# Designing a nanobody against bis(5'-nucleosyl)-tetraphosphatase

The target is bis(5'-nucleosyl)-tetraphosphatase (symmetrical) from Gammaproteobacteria.

Target sequence: MSNYAVGDLQGCLKPLQRLLKQVNFDANVDQLWLVGDLVNRGPDSLDTLRFLYSMKDSLRITLGNHDLHTIALARKATTRGRHPTLEALLNAHDCDELTQWLLQQPLVRKSDDGRYLMSHAGIPHIWSSHQALSLSKEVESTLQSVKVDDFFHNMYGDSPLCWRDDLCGNERLRTITNYLTRMRACDAHGELELSFKGSPADIPAPYRPWFEWQPLNQRQETLIFGHWAALECNTGRNDIIALDSGCVWGRHMTMLNMDTQQLYRCECKP

Starting nanobody, numbered sequentially along the chain: QVQLVETGGGLVQPGGSLRLSCTASGFTEPPDFYTWYRQAPGKQRELVAVIIVLVNYINYTDSVRGRFTISRDNTKNMVYLQMNSLKPEDTAVYYCNVNSTSSWGQGTQVTVSS

A model of the two together, with the target as the first chain:
Amino acid sequence: MSNYAVGDLQGCLKPLQRLLKQVNFDANVDQLWLVGDLVNRGPDSLDTLRFLYSMKDSLRITLGNHDLHTIALARKATTRGRHPTLEALLNAHDCDELTQWLLQQPLVRKSDDGRYLMSHAGIPHIWSSHQALSLSKEVESTLQSVKVDDFFHNMYGDSPLCWRDDLCGNERLRTITNYLTRMRACDAHGELELSFKGSPADIPAPYRPWFEWQPLNQRQETLIFGHWAALECNTGRNDIIALDSGCVWGRHMTMLNMDTQQLYRCECKP
Amino acid sequence: QVQLVETGGGLVQPGGSLRLSCTASGFTEPPDFYTWYRQAPGKQRELVAVIIVLVNYINYTDSVRGRFTISRDNTKNMVYLQMNSLKPEDTAVYYCNVNSTSSWGQGTQVTVSS
């Protein structure tokens, strides 16, 4: 039994299949961890979800911002931002089944052996690992409740930019979601910078990459995340592993063996 | 262009058996992902069974697990659905699909009635 983690798919099914072939992945005994953003932007969002859903018992998924947006579109909870690469999925006969399955997934996952903590965009330094899991559960529970469409109606927005323990209601849920799915840079107090999407060298002061605020050895877990293609998987740390290598932009798809920490890559150009 | 031809449907009594076949042609690469779907009158097409060759995986929807068996013939590009202990709720047009192609065959009608 081997545990693998893979970066953002964004509808790039063929590169994923090449990586799975490279390691002789066996869905009966192996587990595939997915950092989120399974759909949108790339060519095969519907086929990607169908492939993953067919082997869903072998998966561990955290949701990304594109995944949440796709669910919101499928539920007609938003008309924001038409995305041509989602049209096949949104019109498919099995759209509701596929997106209801995604709706059940959390924003943060811890590995069974306790060695890893995974989220789409990372875990801010202002949250303990336990707190991140608890806050993820608040969103997960809301998505699985009668308040799900109220969440999607209120999910869009940048404010509040900084976490406070006294946040409540939809502002609390939106803030949790923004950290876990949209974060790249924050300041020393954890205030998010949500307009920046480039490389670390171009981050405006006083913001820095979110992982640069993490003290060495503060956590027991190694963190795994995606989301930030322009980072080029470079955190400068062994305990914080970035897996988004920009597959949808024609670069690479990156997969980690979580048991050995060996990295596997394949090109995403045809 | 991918072409799919389903055969083997028919009328059977509850508790009976049928074996469906699907011939698939027109591929540029060997098929890796084989599915059976079904569509009852007035309902959406639903997944029944899947083989994913790449990851050595077979799965079924819960309502048919233990009664239906999906298989393939490596040498003939054929996929099968063995249907045992058939129930009236299994009545539908059955379709195969290969590599999630947008092309569909005509399907094969399965009718289970006393």

All structures and binding outcomes here are computed predictions, and none has been measured by experiment.

## 1. N59E

Predicted affinity for the N59E variant falls sharply. In the parent, the best design so far, N59 of the nanobody's CDR2 only grazes the target's S54. With a longer, negatively charged glutamate there, no reliable binding arrangement emerges. So faint a contact does little to explain so large a loss, and the starting design remains the parent.

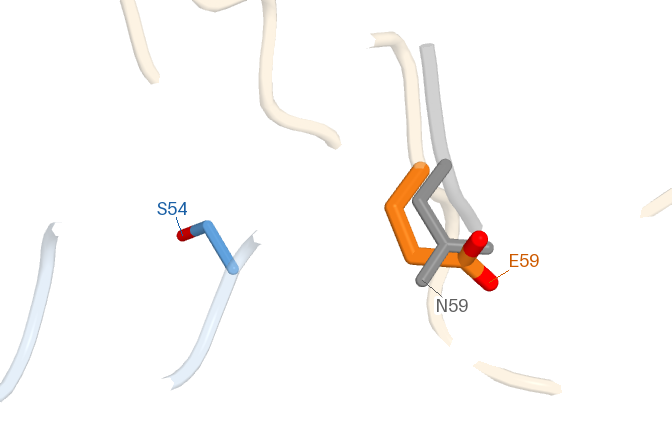
N59E near the target's S54, with the old side chain in gray, the new one in orange and target residues in blue. In every panel, a dashed line is a polar contact in that particular model; the text counts only contacts that most of the models share.

## 2. L54I

With L54I, modelled affinity is much worse. The binder's L54, in CDR2, rests against Q17 and K21, one turn apart on a target helix. Both have polar tips but carbon-rich stems that suit a hydrophobic neighbour. Isoleucine is about as hydrophobic as leucine but branches closer to the backbone, and the variant has no dependable placement on the target. Shape therefore seems to matter here, and leucine stays.

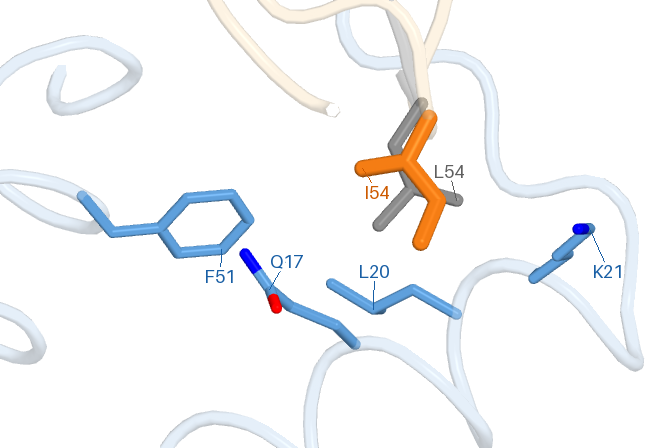
L54I with the target's Q17, L20, K21 and F51.

## 3. Y57M

If the binder carries Y57M, its complex is expected to form far less readily. The parent's Y57, also in CDR2, lies against the target's A27 and M55, offering a broad ring to two nonpolar side chains. Methionine keeps the hydrophobic character but is narrow and flexible, and the model cannot settle on a complex. The ring may supply a surface that a slender chain cannot, so tyrosine is retained.

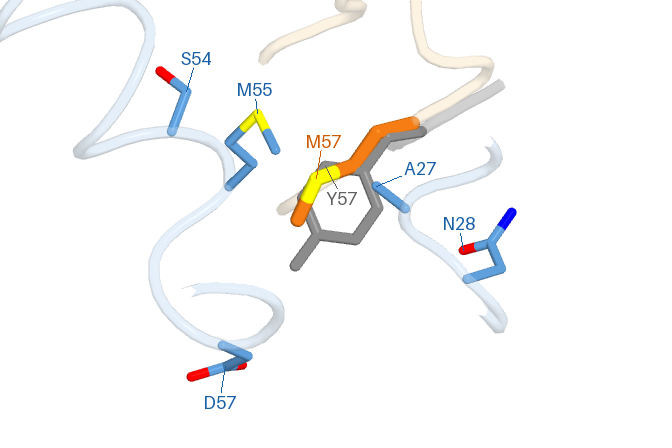
Y57M with the target's A27, N28, S54, M55 and D57.

## 4. Y57P

Set against the parent, Y57P is computed to be strongly negative for binding. Proline's small ring is unlikely to cover the target's A27 and M55 as tyrosine does, and it also restricts the backbone. No convincing bound structure results. As with methionine, loss of the aromatic surface is a plausible cause, and the mutation is dropped.

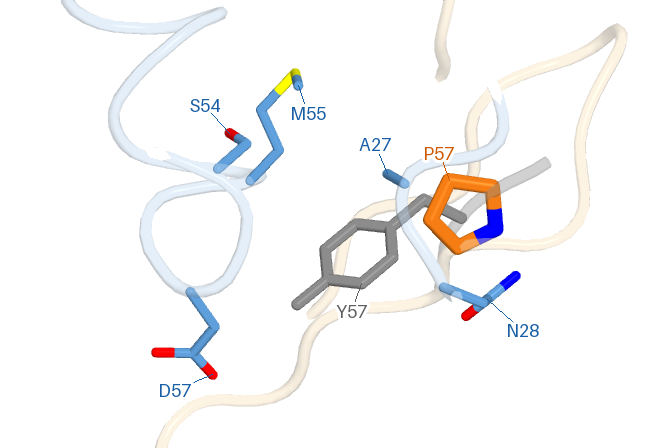
Y57P laid onto the parent's pose, with the target's A27, N28, S54, M55 and D57.

## 5. N99D

Predicted affinity for the N99D variant drops steeply. The binder's N99, in CDR3, has no lasting contact with the target, yet exchanging its amide for a carboxylate of similar size leaves the complex poorly defined. The contacts do not explain this, though the new charge might disturb the loop itself. Asparagine stays.

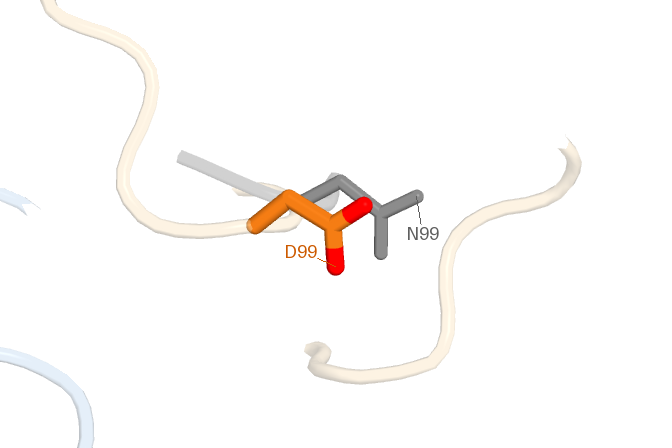
N99D, with no target residue close enough to be drawn.

## 6. Y34M

With Y34M, modelled affinity improves. Neither tyrosine nor methionine at this CDR1 position touches the target consistently, so any benefit is presumably indirect. One possibility is that methionine helps position the binder's neighbouring F33, which lies against the target's F51 and S54. The Y34M variant becomes the parent.

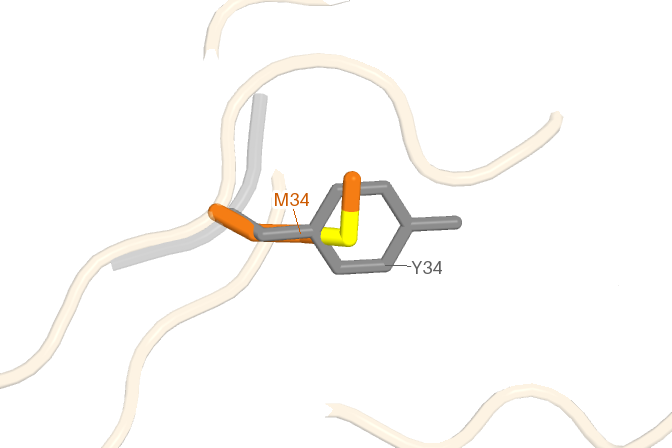
Y34M, with no target residue near enough to appear.

## 7. L54A

If the new parent takes on L54A, its complex is predicted to form much less readily. Alanine cuts the binder's side chain back to a methyl group, probably too short to reach the stems of the target's Q17 and K21. The variant cannot be placed with any certainty. Together with isoleucine, this suggests that both reach and shape count, and leucine is kept.

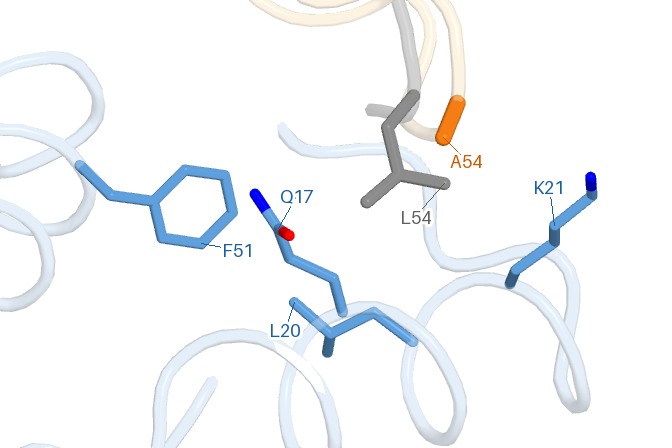
L54A with the target's Q17, L20, K21 and F51.

## 8. L54D

Compared with the parent, L54D is computed to be very unfavorable for binding. An aspartate might in principle pair with the target's K21, but no credible complex appears. It gives up leucine's hydrophobic fit against the target's Q17 and K21, and a carboxylate is costly to pull out of water. A nearby lysine does not by itself make a good site for an acid. The parent is unchanged.

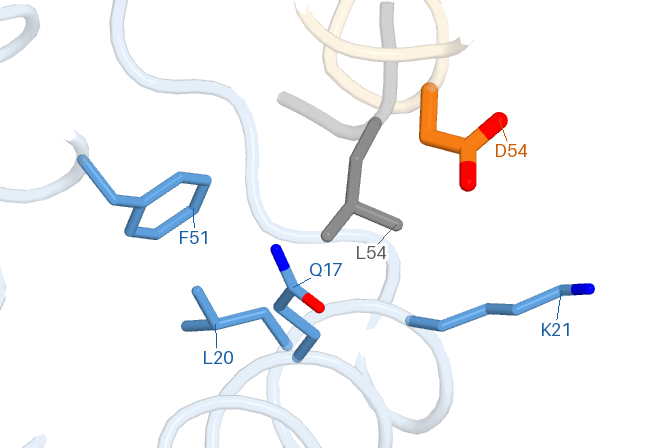
L54D laid onto the parent's pose, with the target's Q17, L20, K21 and F51.

## 9. L54N

Predicted affinity for the L54N variant goes down a long way. Asparagine branches at the same carbon as leucine and carries no charge, yet the binder again lacks a well-defined position on the target. Charge alone is thus unlikely to explain the aspartate result. All the substitutions fit the idea that the target's Q17 and K21 favor leucine's combination of shape and nonpolar surface, which is retained.

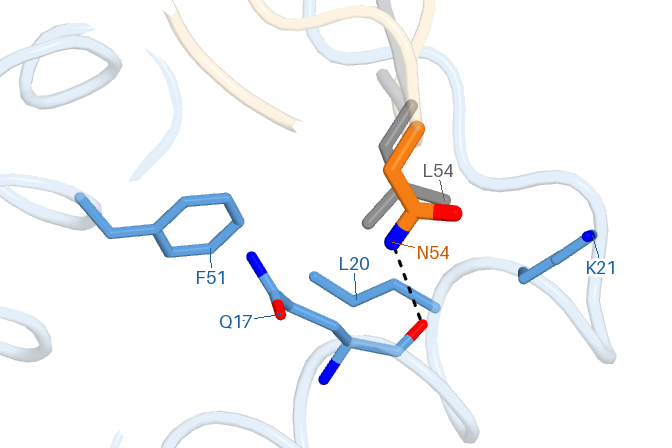
L54N with the target's Q17, L20, K21 and F51.

## 10. Y57E

With Y57E, modelled affinity worsens greatly. In the current parent, the binder's Y57 lies against the target's A27, S54 and M55. Glutamate removes the ring and brings a charge to this largely nonpolar patch, close to the target's own acidic D57. No trustworthy arrangement is found. The feature shared with methionine and proline is the missing aromatic ring, so that remains the simplest explanation. Tyrosine stays.

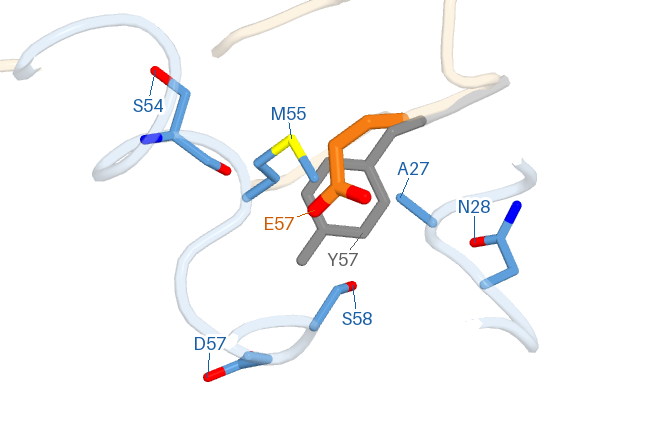
Y57E laid onto the parent's pose, with the target's A27, N28, S54, M55, D57 and S58.

## 11. D32S

If the binder carries D32S, its complex is expected to form more readily. The parent's D32, in CDR1, makes no persistent contact with the target. Serine donates or accepts a hydrogen bond with the target's Q17 and nestles against its F51. A small, neutral hydroxyl side chain plausibly suits this spot because it can satisfy an amide without forcing a charge against an aromatic ring.

Contacts shift elsewhere too. The binder's I52 gains contact with the target's M55, while its S100 comes against the target's R50 and forms a backbone hydrogen bond with the target's H93. Meanwhile, the binder's R45, V50 and Y57 lose contact with the target's H93, S54 and M55, respectively. The gain may therefore reflect this wider adjustment as well as the serine's own interactions. The variant, now carrying Y34M and D32S, becomes the parent.

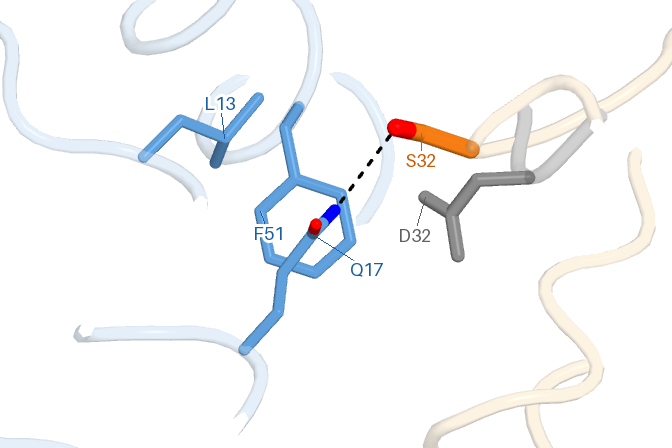
D32S with the old binder laid onto the new pose, showing the target's L13, Q17 and F51.

## 12. S100P

Set against this parent, S100P is computed to be heavily negative for binding. The binder's S100, in CDR3, touches the target's R50 and makes backbone hydrogen bonds with both R50 and H93. Proline has no backbone NH to donate and limits the conformations a loop can adopt. Either change could disrupt these bonds, and the variant yields no reliable complex. Serine is kept.

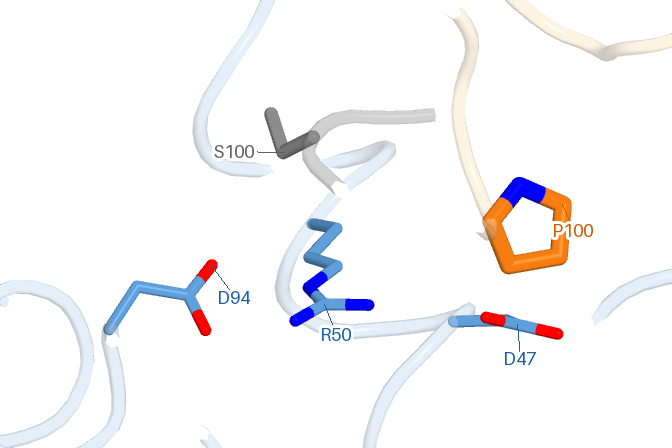
S100P laid onto the parent's pose, with the target's D47, R50 and D94.

## 13. F33L

Predicted affinity for the F33L variant falls markedly. The parent's F33, in CDR1, spans the target's R50, F51 and S54, whereas leucine keeps only the contact with S54. The binder's S100 also loses its backbone hydrogen bond to the target's H93, although the binder's Y57 regains contact with the target's M55. A flat aromatic ring suits arginine and phenylalanine neighbours, and the smaller leucine apparently cannot cover the same ground. Phenylalanine stays.

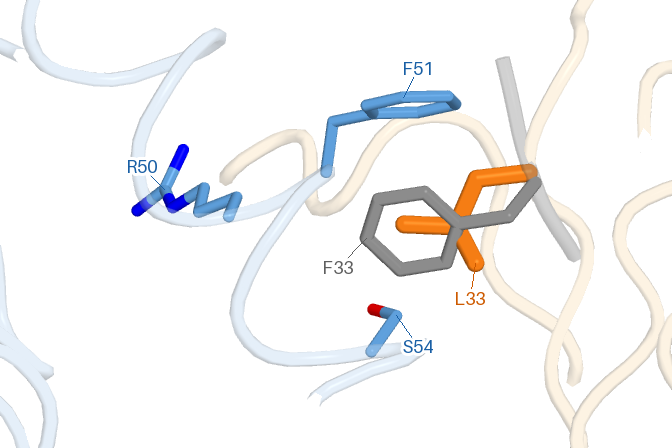
F33L with the target's R50, F51 and S54.

## 14. E29D

With E29D, modelled affinity is about the same. The binder's E29, in CDR1, forms a salt bridge with the target's K14, and aspartate preserves it despite being one carbon shorter. The flexible lysine can probably accommodate either length. With no clear gain, the parent keeps glutamate.

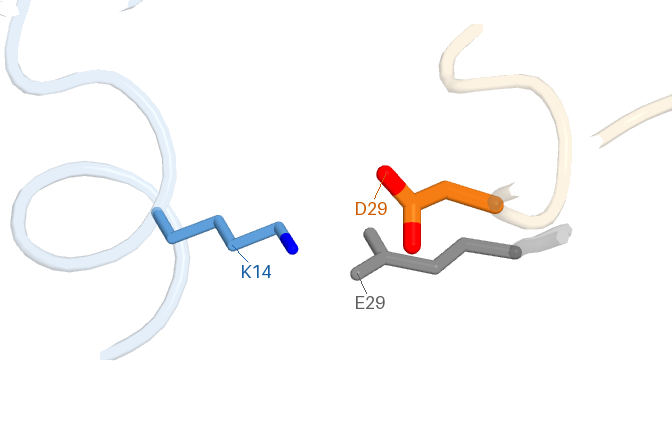
E29D with the target's K14.

## The final design

The best design carries D32S and Y34M. Its predicted binding is far better than that of the starting nanobody, though the modelled interface is only moderately certain.

Final sequence: QVQLVETGGGLVQPGGSLRLSCTASGFTEPPSFMTWYRQAPGKQRELVAVIIVLVNYINYTDSVRGRFTISRDNTKNMVYLQMNSLKPEDTAVYYCNVNSTSSWGQGTQVTVSS

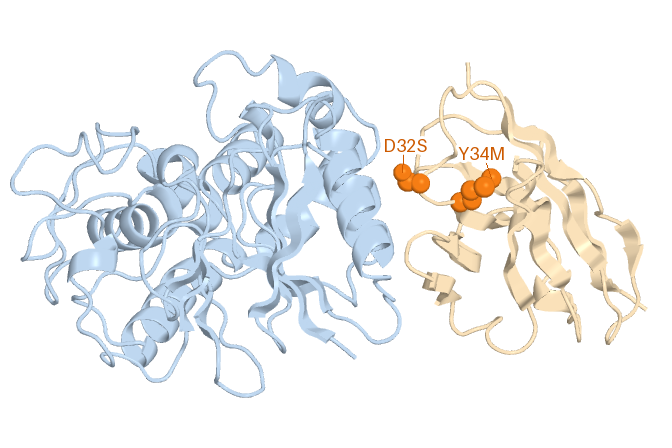
The whole final complex, with the target in pale blue, the binder in pale orange and the side chains that differ from the start as orange spheres.

## What this target wants from a binder

The predictions favor closely fitted nonpolar side chains in CDR2: leucine at binder position 54 against the target's Q17 and K21, and an aromatic tyrosine at 57 against its A27. Other CDR2 residues contribute in the model, though none was varied. The binder's I52 meets the target's S54 and M55. Its V55 lies against the target's L20, F25 and A27, with a backbone hydrogen bond to A27, and its N56 hydrogen-bonds to the target's D26 and N28.

In CDR1, the predictions favor phenylalanine at 33 across the target's R50, F51 and S54, and a small, neutral serine at 32 beside its Q17 and F51. Either acid serves at 29, opposite the target's K14. Methionine is preferred to tyrosine at 34, without direct contact. In CDR3, the modelled interface uses a serine at 100 whose backbone can bond with the target's R50 and H93, while the binder's S102 also touches H93.

The predictions argue against reshaping, shortening or adding polarity to the binder's L54, removing the aromatic rings at 33 and 57, and placing proline at 100. They also disfavor glutamate at 59 and aspartate at 99, even though the original residues there make little or no contact with the target.